Biochemist: What surface does this minibinder cover on its target, an HPr family phosphocarrier protein from Eubacteriales?

The target is: MKEYTYQVKNELGMHARPAGMFVKLAKQSQSVIEIQKGDKKVNVSRLLAVMGMGIRQGDTITLTVDGPDEEQVFPEVQKVCDEIL

The starting binder is: QNPYSALERKKAKKAMLKLTRNQTIEWLYDKVEESEKASKKEKKEAKKLLKELSKATTVDSFVKVLRKINKKYKKKIGYDFDEDIKLFKKKYQ

Structural biologist: It covers a largely hydrophobic patch of helices and adjoining loops, bordered by basic residues. The structures and binding effects here are model predictions, not experimental findings.

Biochemist: What does W27E do to the binder?

Structural biologist: Trp27, in helix 1, rests against the target's Leu47. Predicted affinity falls sharply, and the mutant cannot be placed reliably on the target. Glutamate probably cannot replace a large nonpolar ring beside a leucine.

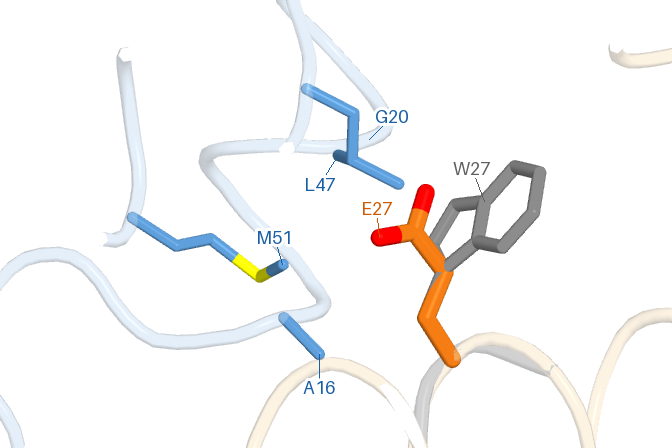
W27E is overlaid on the earlier pose near target Ala16, Gly20, Leu47 and Met51, with the old side chain gray, the new orange and target residues blue. In every panel, a dashed line is a polar contact in that particular model; the text follows the consensus of the predictions, so the two can differ.

Biochemist: And Y79H?

Structural biologist: Tyr79, in a binder loop, touches target Val23, Lys27 and Leu47 and hydrogen-bonds to the backbone of Ser45 and Leu47. The edit is predicted to weaken binding greatly. Histidine keeps the Leu47 contact and bonds to Lys27, but the backbone bonds disappear, as does binder Asp84's salt bridge to target Arg46. Tyrosine's longer reach seems important.

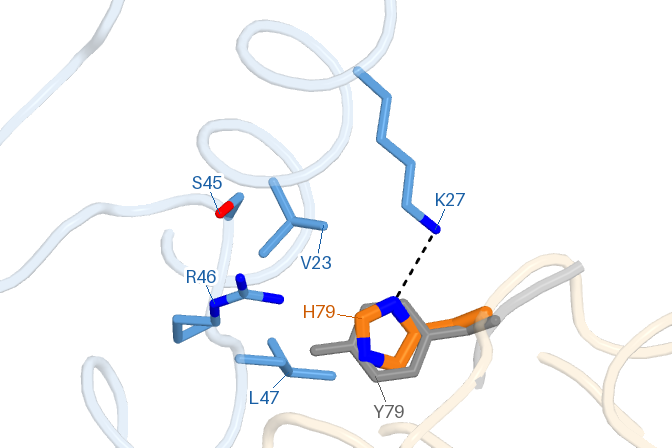
Y79H is shown with target Val23, Lys27, Ser45, Arg46 and Leu47.

Biochemist: What about L66W?

Structural biologist: Leu66, in helix 3, only grazes target Leu48. Predicted affinity is much lower, with no dependable model of the complex. Tryptophan may be too bulky here.

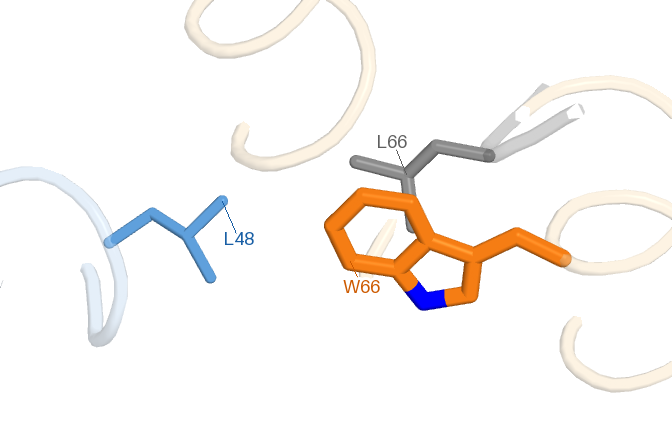
L66W is shown beside target Leu48.

Biochemist: How does T20I fare?

Structural biologist: Thr20, in helix 1, brushes target Leu48, Met51 and Gly52. Predicted affinity rises, and this mutant replaces the starting design as the current lead. Isoleucine settles against Leu48 and Gly52, suggesting that a larger, nonpolar side chain suits this patch better than a hydroxyl.

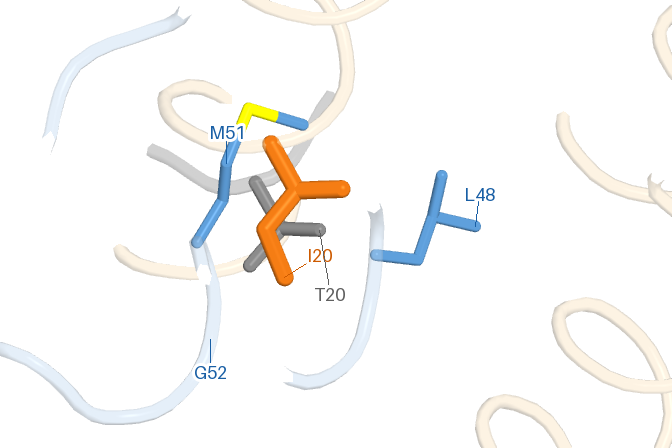
T20I appears with target Leu48, Met51 and Gly52.

Biochemist: What happens with L66F/E83R?

Structural biologist: Leu66 lightly touches target Leu48, while Glu83, in helix 4, lies against target Arg46. The pair is predicted to diminish binding severely, leaving no trustworthy pose. Crowding by phenylalanine or repulsion between arginines could be responsible.

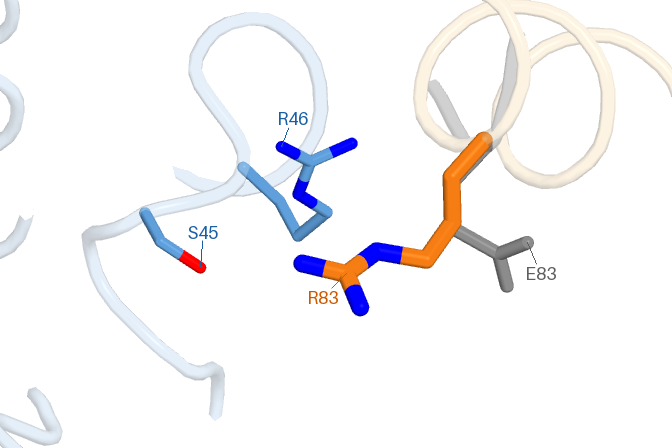
E83R is overlaid on the earlier pose near target Ser45 and Arg46.

Biochemist: And M16W?

Structural biologist: Met16, in helix 1, sits against target Gly52. Predicted affinity is lower than the current lead's. Tryptophan keeps that contact and adds a hydrogen bond to the glycine's backbone, but binder Phe62 loses target Leu48. The large ring may shift the surrounding packing.

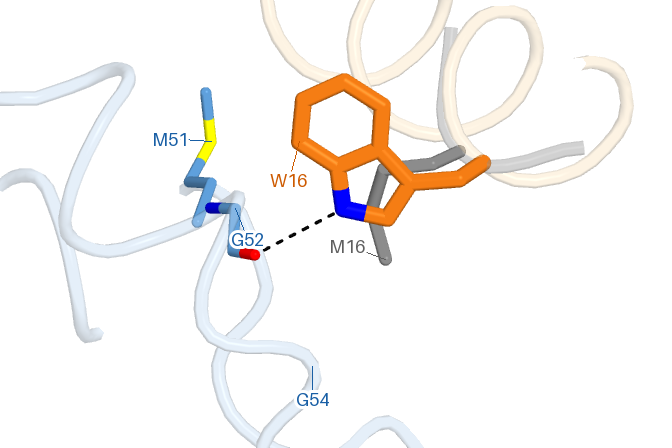
M16W is shown with target Met51, Gly52 and Gly54.

Biochemist: What does Y29F do?

Structural biologist: Tyr29, in helix 1, has no lasting contact with the target. Predicted affinity is about the same. Phenylalanine makes none either, so the hydroxyl seems unimportant to the interface.

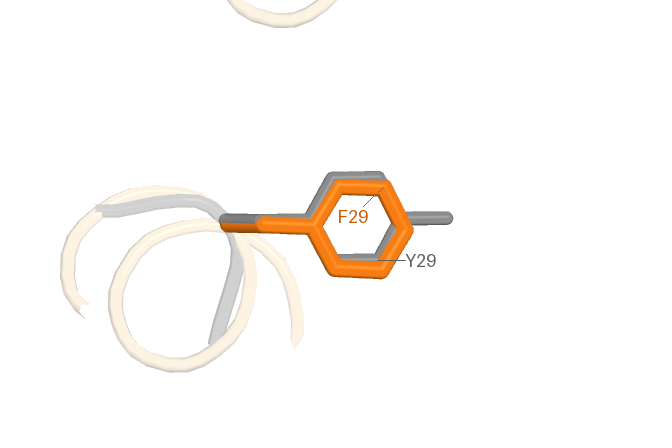
Y29F is shown with no target residue close enough to draw.

Biochemist: How about Q23E?

Structural biologist: Gln23, in helix 1, touches target His15, Ala16 and Met51 and hydrogen-bonds to Ala16's backbone. Predicted affinity holds steady, and the lead stays. Glutamate preserves those contacts, probably because its shape resembles glutamine's.

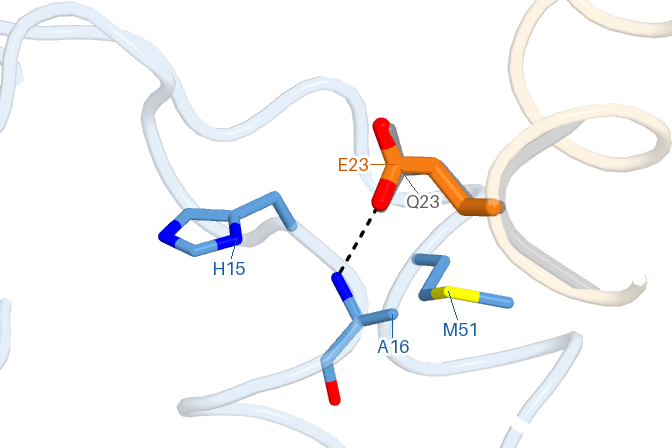
Q23E appears with target His15, Ala16 and Met51.

Biochemist: And E26Q/F81L?

Structural biologist: Glu26, in helix 1, skims target Ala16, and Phe81, in helix 4, presses on target Leu47 and Leu48. Together the edits are predicted to weaken binding. Gln26 meets Ala16 more fully, but Leu81 has no stable target contact, and binder Phe62 loses Leu48. The missing ring is a plausible cause, though neither edit is tried alone.

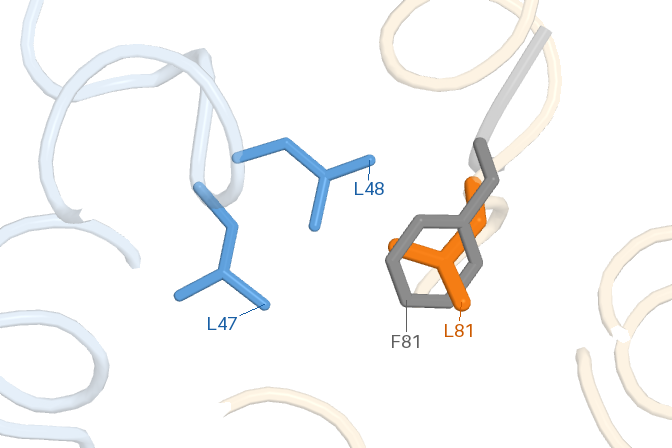
F81L is shown with target Leu47 and Leu48.

Biochemist: What about M16R/F81M?

Structural biologist: Met16 covers target Gly52, and Phe81 target Leu47 and Leu48. Predicted affinity falls steeply. Arg16 bonds to Gly52's backbone but approaches the target's positive Lys40. Met81 retains only Leu48, which binder Phe62 again loses. Repulsion and thinner packing may both contribute.

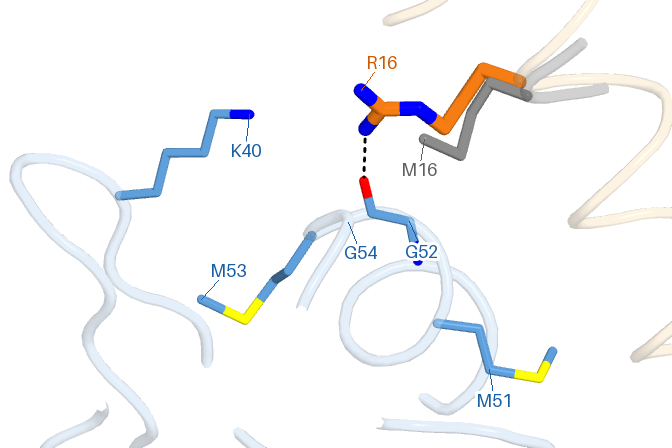
M16R appears with target Lys40 and Met51 through Gly54.

Biochemist: What happens with Q23D/L66F?

Structural biologist: Gln23 lies against target His15, Ala16 and Met51 and bonds to Ala16's backbone, while Leu66 just reaches target Leu48. Predicted affinity is far lower, and the mutant has no reliable placement on the target. Aspartate may be too short to keep glutamine's contacts, but both mutants carrying L66F fare badly, so crowding at position 66 is also plausible. Neither edit is tried alone.

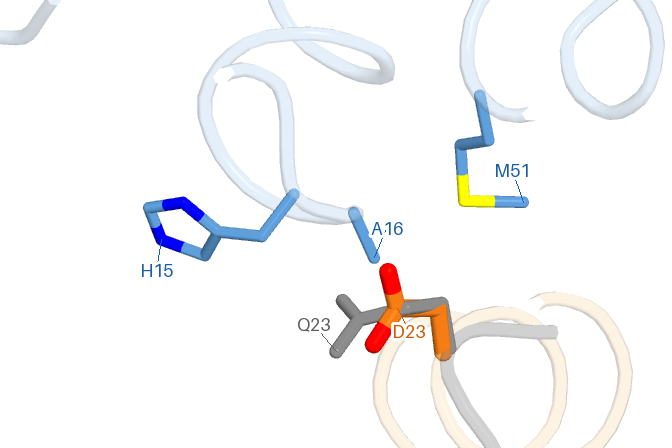
Q23D is shown with target His15, Ala16 and Met51.

Biochemist: How does K11R fare?

Structural biologist: Lys11, in helix 1, does not consistently touch the target. Predicted affinity is essentially unchanged, presumably because arginine keeps the charge and also stays off the interface.

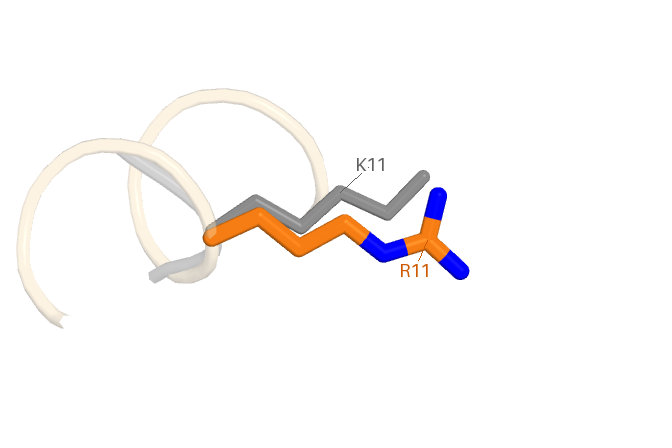
K11R is shown with no target residue near enough to draw.

Biochemist: And K18L/G78D?

Structural biologist: Lys18, in helix 1, has no persistent target contact, while the backbone of loop residue Gly78 hydrogen-bonds to target Lys27. This mutant is predicted to strengthen binding and becomes the current lead, retaining T20I. Leu18 stays off the target, and Asp78 merely grazes Lys27, without the hydrogen bond. These contacts don't explain the gain, and neither edit can be credited alone.

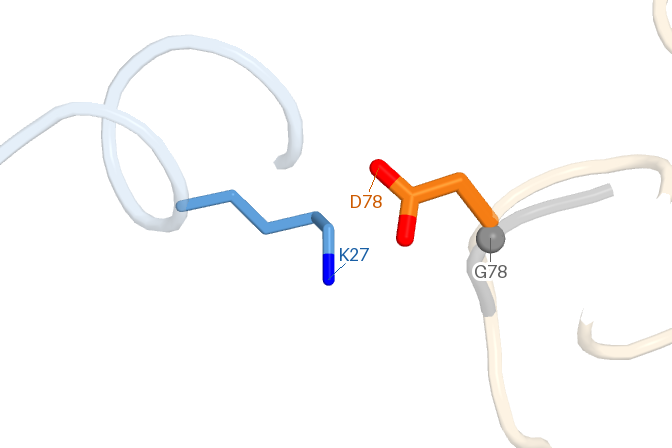
G78D is shown beside target Lys27.

Biochemist: What does L87E do?

Structural biologist: Leu87, in helix 4, leans on target Arg46. Predicted affinity hardly moves, so the edit is not kept. Glu87 forms a salt bridge with Arg46 while binder Asp84 loses its own, probably an even exchange.

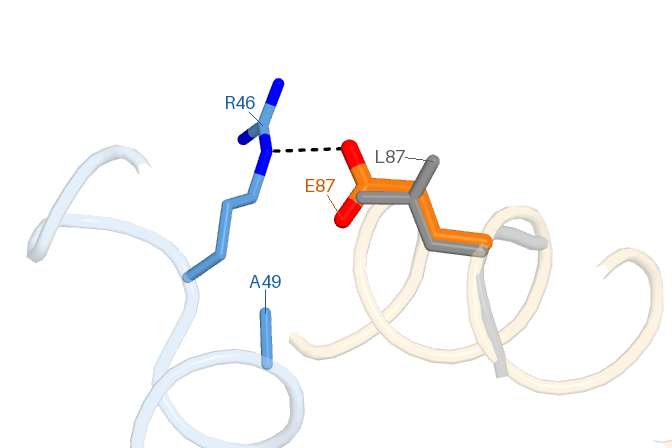
L87E appears with target Arg46 and Ala49.

Biochemist: And Q23L/L87E?

Structural biologist: Gln23 touches target His15 and Met51 and bonds to Ala16's backbone, while Leu87 meets target Arg46. Predicted affinity is similar to the current lead's. The salt bridge switches as before, and Leu23 keeps the packing without the hydrogen bond, which therefore looks dispensable.

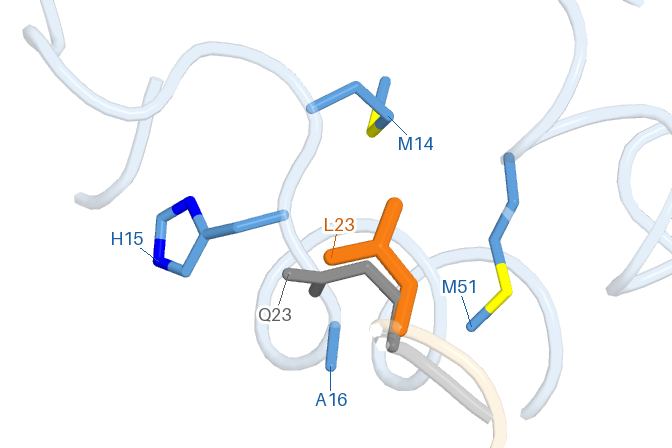
Q23L is shown with target Met14, His15, Ala16 and Met51.

Biochemist: What about K31E?

Structural biologist: Lys31, in helix 1, lacks a regular partner on the target. Predicted affinity stays level. Glu31 gains a salt bridge to target Lys24, and binder Asp78 settles against target Lys27. The cost of shedding water may offset the charge pairing.

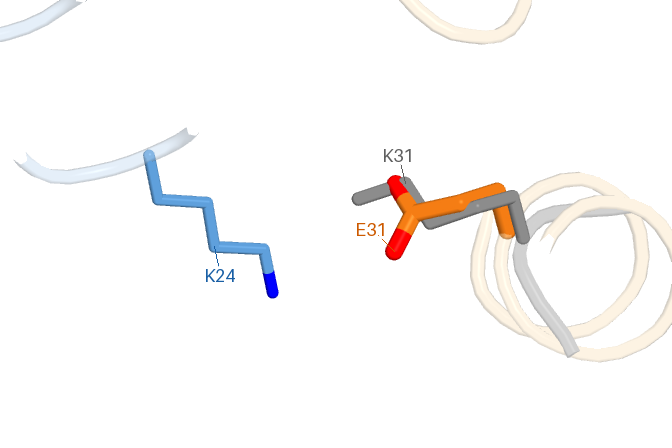
K31E is shown beside target Lys24.

Biochemist: Which design comes out best?

Structural biologist: The K18L/T20I/G78D mutant, whose predicted affinity is far higher than the starting design's, with a confidently modelled interface.

Its sequence is: QNPYSALERKKAKKAMLLLIRNQTIEWLYDKVEESEKASKKEKKEAKKLLKELSKATTVDSFVKVLRKINKKYKKKIDYDFDEDIKLFKKKYQ

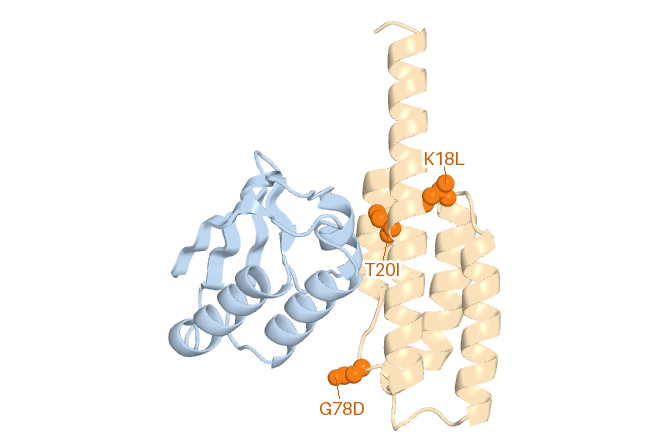
The whole final complex shows the target pale blue, the binder pale orange and the side chains that differ from the start as orange spheres.

Biochemist: So what does this target want from a binder?

Structural biologist: The predictions favor nonpolar cover for target Leu47, Leu48, Met51 and Gly52, supplied by binder Met16 and Ile20 and the aromatic Trp27, Phe62, Phe81 and Phe88. They also favor hydrogen bonds to the target backbone around Leu47 from binder Tyr79 and Asp84, and an acidic partner for target Arg46. Binder position 23 accepts glutamine, glutamate or leucine against target His15 and Met51.

They argue against glutamate at binder position 27, histidine at 79 and tryptophan at 16 or 66. Less certainly, because these edits come only in pairs, they disfavor aspartate at 23, phenylalanine at 66, replacing Phe81 and placing arginine near the target's basic residues. New salt bridges at the rim bring no clear predicted gain.